# Side-chain replacements in a nanobody designed against an AraC-type domain

The target was a bacterial AraC-type arabinose-binding/dimerisation domain-containing protein.

Target sequence: MIKAYKLYTDATGNSKVVKGYVPDRQHLPAHQLEFKETPSPAAYDWHPAPCLQYVLTLSGQLEFTTSAAQVFLLKPGDVLLAADLTGAGHKWRLLDDTPWRRAYIRLHSLEDAGFIEDQEQDPL

Starting nanobody, numbered sequentially along the chain: QVQLQESGGGLVQPGGSLRLSCAASGSISRFASLGWYRQAPGKQRELVAAIFSLGETYYADSVKGRFTISRDNAKNTVYLQMNSLKPEDTAVYYCTAQYVNQLGPYWGQGTQVTVSS

Nobody measured binding here; every structure and effect you will meet came from a predictive model.

## 1. S33G

Let's begin in CDR1, where the binder's S33 made a hydrogen bond to the backbone of the target's A69. The replacement was glycine.

This candidate came out far behind the starting design in the prediction, and the model could not place it reliably on the target. Glycine has no hydroxyl and makes a backbone more flexible, so either the missing bond or a looser loop could have been responsible.

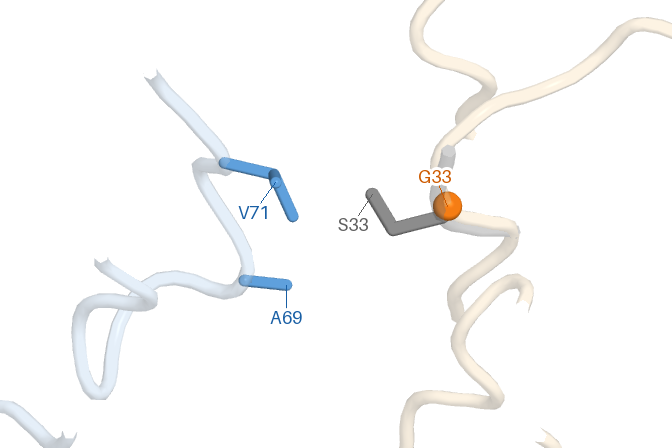
S33G overlaid on the earlier design's pose near target residues A69 and V71, with the old side chain gray, the new one orange and the target's residues blue. These views use one predicted model apiece and draw its polar contacts as dashes; the description keeps to bonds found in a majority of the models.

## 2. Y99W

Now look at CDR3. The binder's Y99 only grazed the target's V71, and this candidate put tryptophan in its place.

Predicted binding was sharply reduced, with no dependable arrangement of the two proteins. So slight a contact does not explain so large a loss. Perhaps the tyrosine supported the shape of its own loop in a way the larger ring could not.

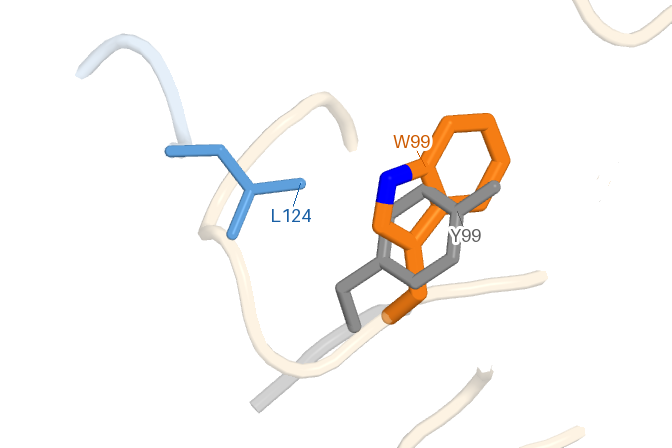
Y99W superimposed on the earlier design's pose, with the target's L124 drawn.

## 3. F52L

In CDR2, the binder's F52 lay against the target's T65, A69 and V71. Here it became leucine, still hydrophobic but smaller and branched.

The candidate was expected to be a much weaker binder than the starting design, and its position on the target was uncertain. A flat ring can cover several small side chains at once, and leucine probably could not span the same patch.

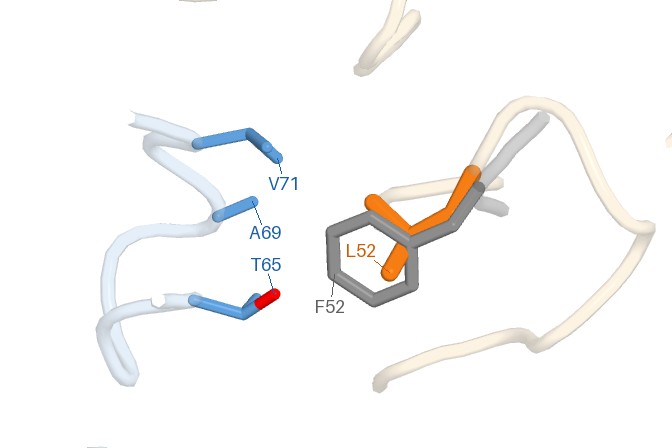
F52L beside the target's T65, A69 and V71.

## 4. L54F

Two residues along, the binder's L54 just brushed the target's R93. The replacement was phenylalanine.

This one came out behind the starting design in the prediction. Yet the new ring did rest against R93, a pairing that is often favorable for an aromatic group and an arginine. The contacts leave the loss unexplained, so notice that closer packing did not guarantee a better design.

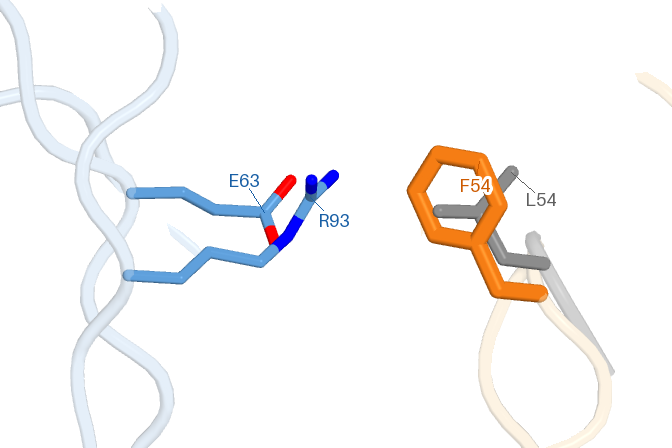
L54F with the target's E63 and R93.

## 5. E56D

The binder's E56, also in CDR2, formed a salt bridge with the target's K91 while sitting near the target's D45, another negative charge. Aspartate kept the charge and shortened the side chain by one carbon.

Predicted binding was improved, and this candidate became the best design so far. D56 retained the bridge to K91 and was no longer close to D45, so the shorter reach probably preserved the attraction while easing the repulsion. Elsewhere, the binder's L54 settled against the target's R93, and its V100 against the target's V71 and F72, which may also have helped.

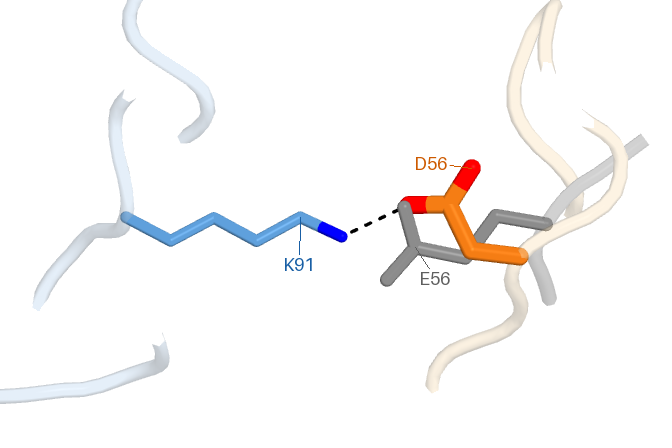
E56D next to the target's K91.

## 6. F52W

With E56D carried forward, we return to the binder's F52, which covered the target's T65, A69 and V71. This time the replacement was tryptophan.

The candidate was far inferior by the score to the best design so far, and no trustworthy complex emerged. Set that beside the leucine result. Neither a smaller hydrophobic group nor a larger aromatic one served, which suggests a space closely matched to phenylalanine.

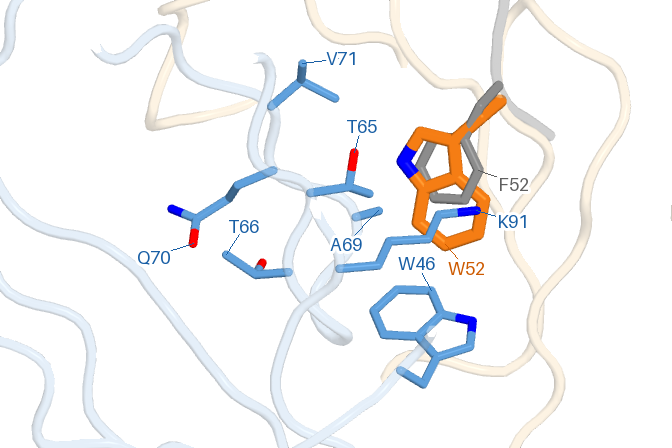
F52W among the target's W46, T65, T66, A69, Q70, V71 and K91.

## 7. S33G

In the design carrying E56D, the binder's S33 both hydrogen-bonded to the backbone of the target's A69 and nestled against that residue. Glycine was tried in this setting.

The prediction put the candidate well behind the best design so far, with no settled binding position. The gain in CDR2 apparently could not make up for removing the serine side chain.

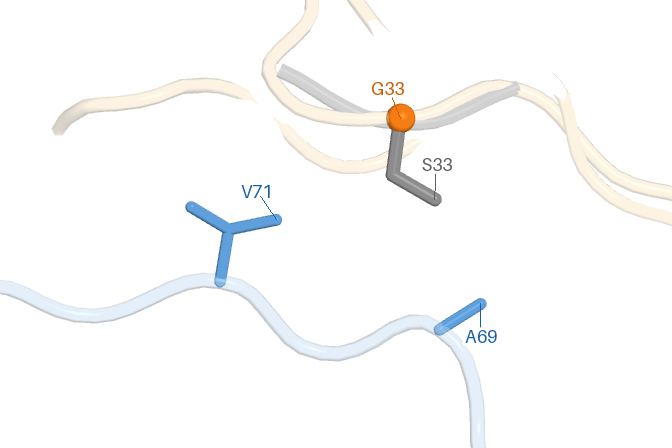
S33G laid over the earlier design's pose, alongside the target's A69 and V71.

## 8. Y58T

The binder's Y58, in CDR2, leaned on three loop residues of the target: W46, S67 and A88. Threonine kept a hydroxyl but dispensed with the ring.

This candidate was expected to be a weaker binder than the best design so far. T58 made only glancing contact with W46. Farther away, the binder's Q44 lost its packing with the target's T12, as did the binder's L103 with the target's V17. Threonine was probably too short to bridge the loops, and the whole binder may have shifted a little.

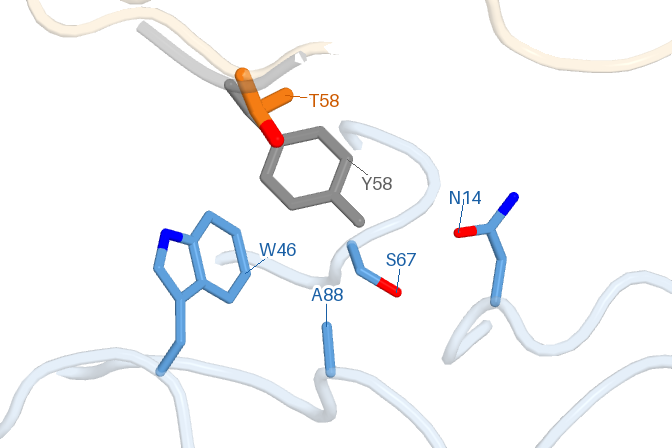
Y58T with the target's N14, W46, S67 and A88.

## 9. L103I

Back in CDR3, the binder's L103 sat against the strand residues V17, V18 and K19 of the target, and its backbone hydrogen-bonded to the target's Q70. It became isoleucine, which has the same atoms but branches closer to the backbone.

The candidate came out ahead in the prediction, so L103I joined E56D in the best design so far. I103 kept the bond to Q70 and the packing with V17 and K19, while trading V18 for the target's Q121. The different branching may have fitted this surface better or steadied the loop, though that exchange alone does not settle the reason.

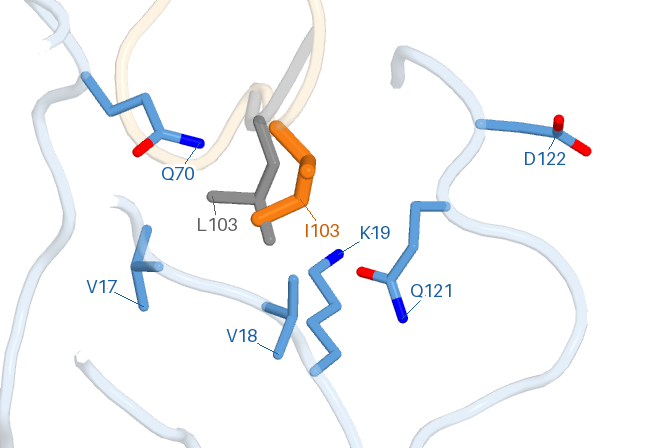
L103I surrounded by the target's V17, V18, K19, Q70, Q121 and D122.

## 10. S33G

With E56D+L103I in place, the binder's S33 still lay against the target's A69 and bonded to its backbone. The replacement was once more glycine.

Predicted binding was greatly reduced relative to the best design so far, and the model found no convincing fit. The same response in each setting suggests that the serine's role did not depend on the details at binder positions 56 and 103.

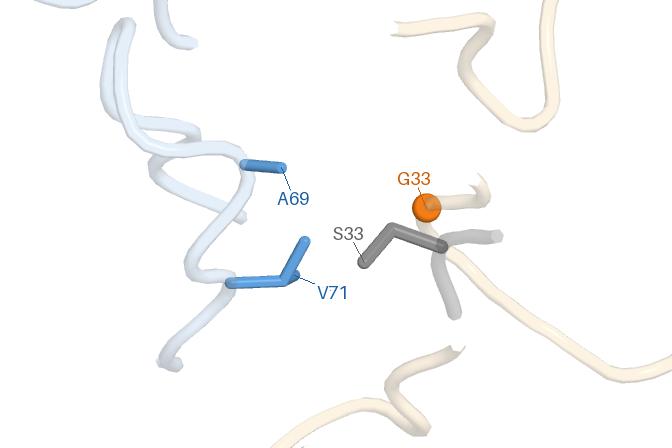
S33G near the target's A69 and V71.

## 11. Q98Y

The binder's Q98, early in CDR3, rested against the target's Q70. This candidate put tyrosine there.

It was superior by the score, making E56D+Q98Y+L103I the best design so far. Y98 kept the contact with Q70, extended it to the target's A69, and hydrogen-bonded to the backbone of the target's A68. Meanwhile, the binder's I103 picked up the target's V18, and the binder's S33 gave up its packing on A69 but kept its hydrogen bond. Alanines leave the nearby backbone accessible, so tyrosine probably suited this spot by offering a ring to cover them and a hydroxyl to reach that backbone.

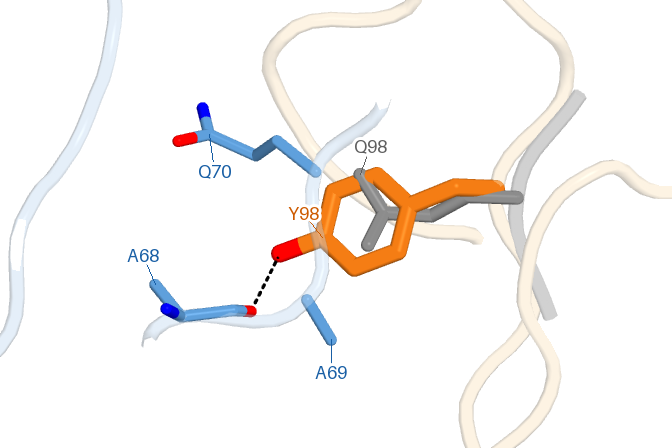
Q98Y beside the target's A68, A69 and Q70.

## 12. F52L

The binder's F52 still spanned the target's T65, A69 and V71, and the new Y98 now shared A69 with it. Leucine was tried at position 52 in this context.

The candidate was expected to be a far weaker binder than the best design so far, and its placement was unreliable. Another ring on A69 apparently could not stand in for the phenylalanine.

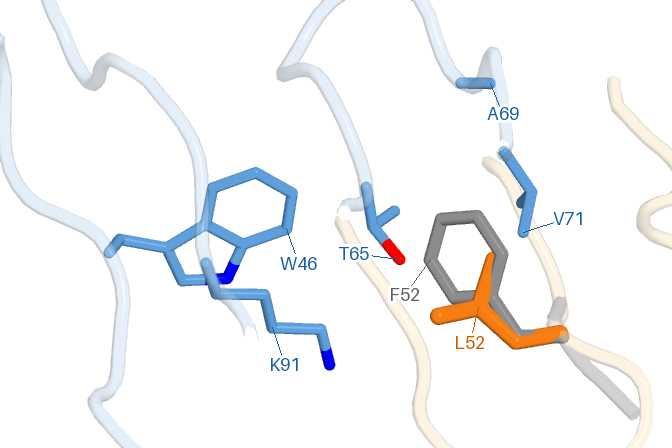
F52L overlaid on the earlier design's pose, with the target's W46, T65, A69, V71 and K91.

## 13. Q102H

The binder's Q102, in CDR3, made only light contact with the target's Q70, V71 and D122. The replacement was histidine.

In the prediction, this candidate fell far behind the best design so far. H102 pressed against the target's P123, while the backbone of the binder's G104 lost its hydrogen bond to the target's D122. The stiffer ring may have disturbed how CDR3 met the end of the target chain, although one lost bond may not account for the whole drop.

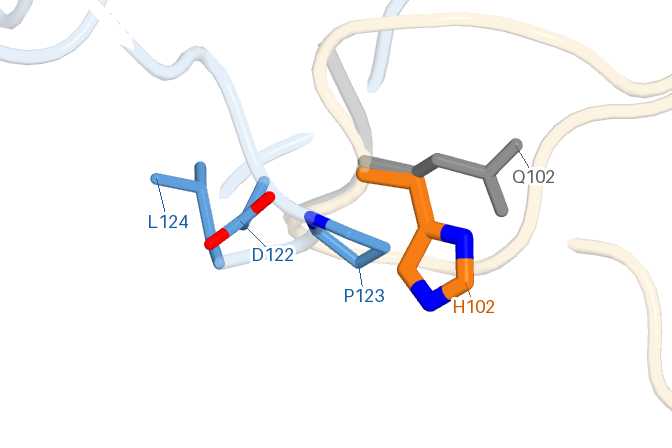
Q102H with the target's D122, P123 and L124.

## 14. Y58F

Consider the binder's Y58 again, lying against the target's W46, S67 and A88. Phenylalanine kept the ring and removed the hydroxyl.

Predicted binding was essentially unchanged, and the best design so far kept its tyrosine. F58 touched the same target residues. Together with the threonine result, this suggests that the ring did the work and the hydroxyl added little.

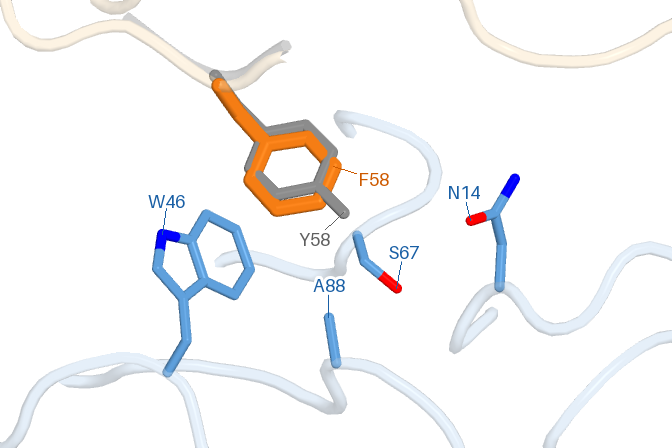
Y58F alongside the target's N14, W46, S67 and A88.

## 15. S33Y

The binder's S33 still made its hydrogen bond to the backbone of the target's A69. Here it became tyrosine, which carries a hydroxyl on a much longer side chain.

The candidate came out far behind the best design so far in the prediction, without a credible bound arrangement. The ring probably crowded the site and held its hydroxyl too far out. Taken with glycine, this points to a need for a small side chain that can still hydrogen-bond.

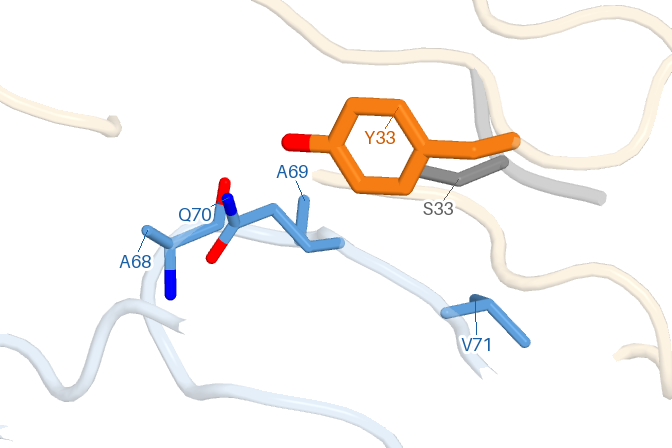
S33Y superimposed on the earlier design's pose, near the target's A68, A69, Q70 and V71.

## What this target wants from a binder

The best design overall was E56D+Q98Y+L103I. It was expected to be a much stronger binder than the starting nanobody, and its interface was modelled with confidence.

Final sequence: QVQLQESGGGLVQPGGSLRLSCAASGSISRFASLGWYRQAPGKQRELVAAIFSLGDTYYADSVKGRFTISRDNAKNTVYLQMNSLKPEDTAVYYCTAYYVNQIGPYWGQGTQVTVSS

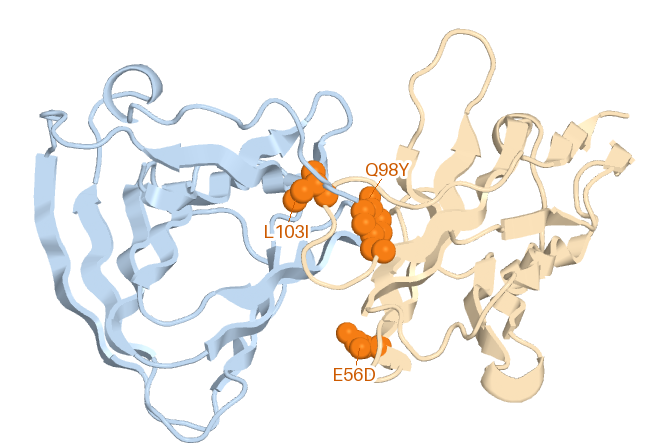
The whole final complex, with the target pale blue, the binder pale orange and the side chains that differ from the start as orange spheres.

So what should you take away? The predictions favored a binder that gripped the target from A68 to L73, combining close packing with hydrogen bonds to the backbone. On the binder, that meant a small serine at 33, phenylalanine at 52 and tyrosine at 98. The binder's Y37 and N101 also bonded to this stretch of backbone, though neither was varied.

Around that core, the predictions favored a short acidic side chain at binder position 56, reaching the target's K91 while staying clear of its D45. They also favored an aromatic ring at binder position 58, with or without a hydroxyl, against the target's W46, S67 and A88. At binder position 103, they preferred isoleucine over the target's V17 to K19.

They argued against glycine or tyrosine at binder position 33, leucine or tryptophan at 52, and threonine at 58. Nor was a light contact an invitation to add bulk: L54F, Y99W and Q102H all reduced predicted binding.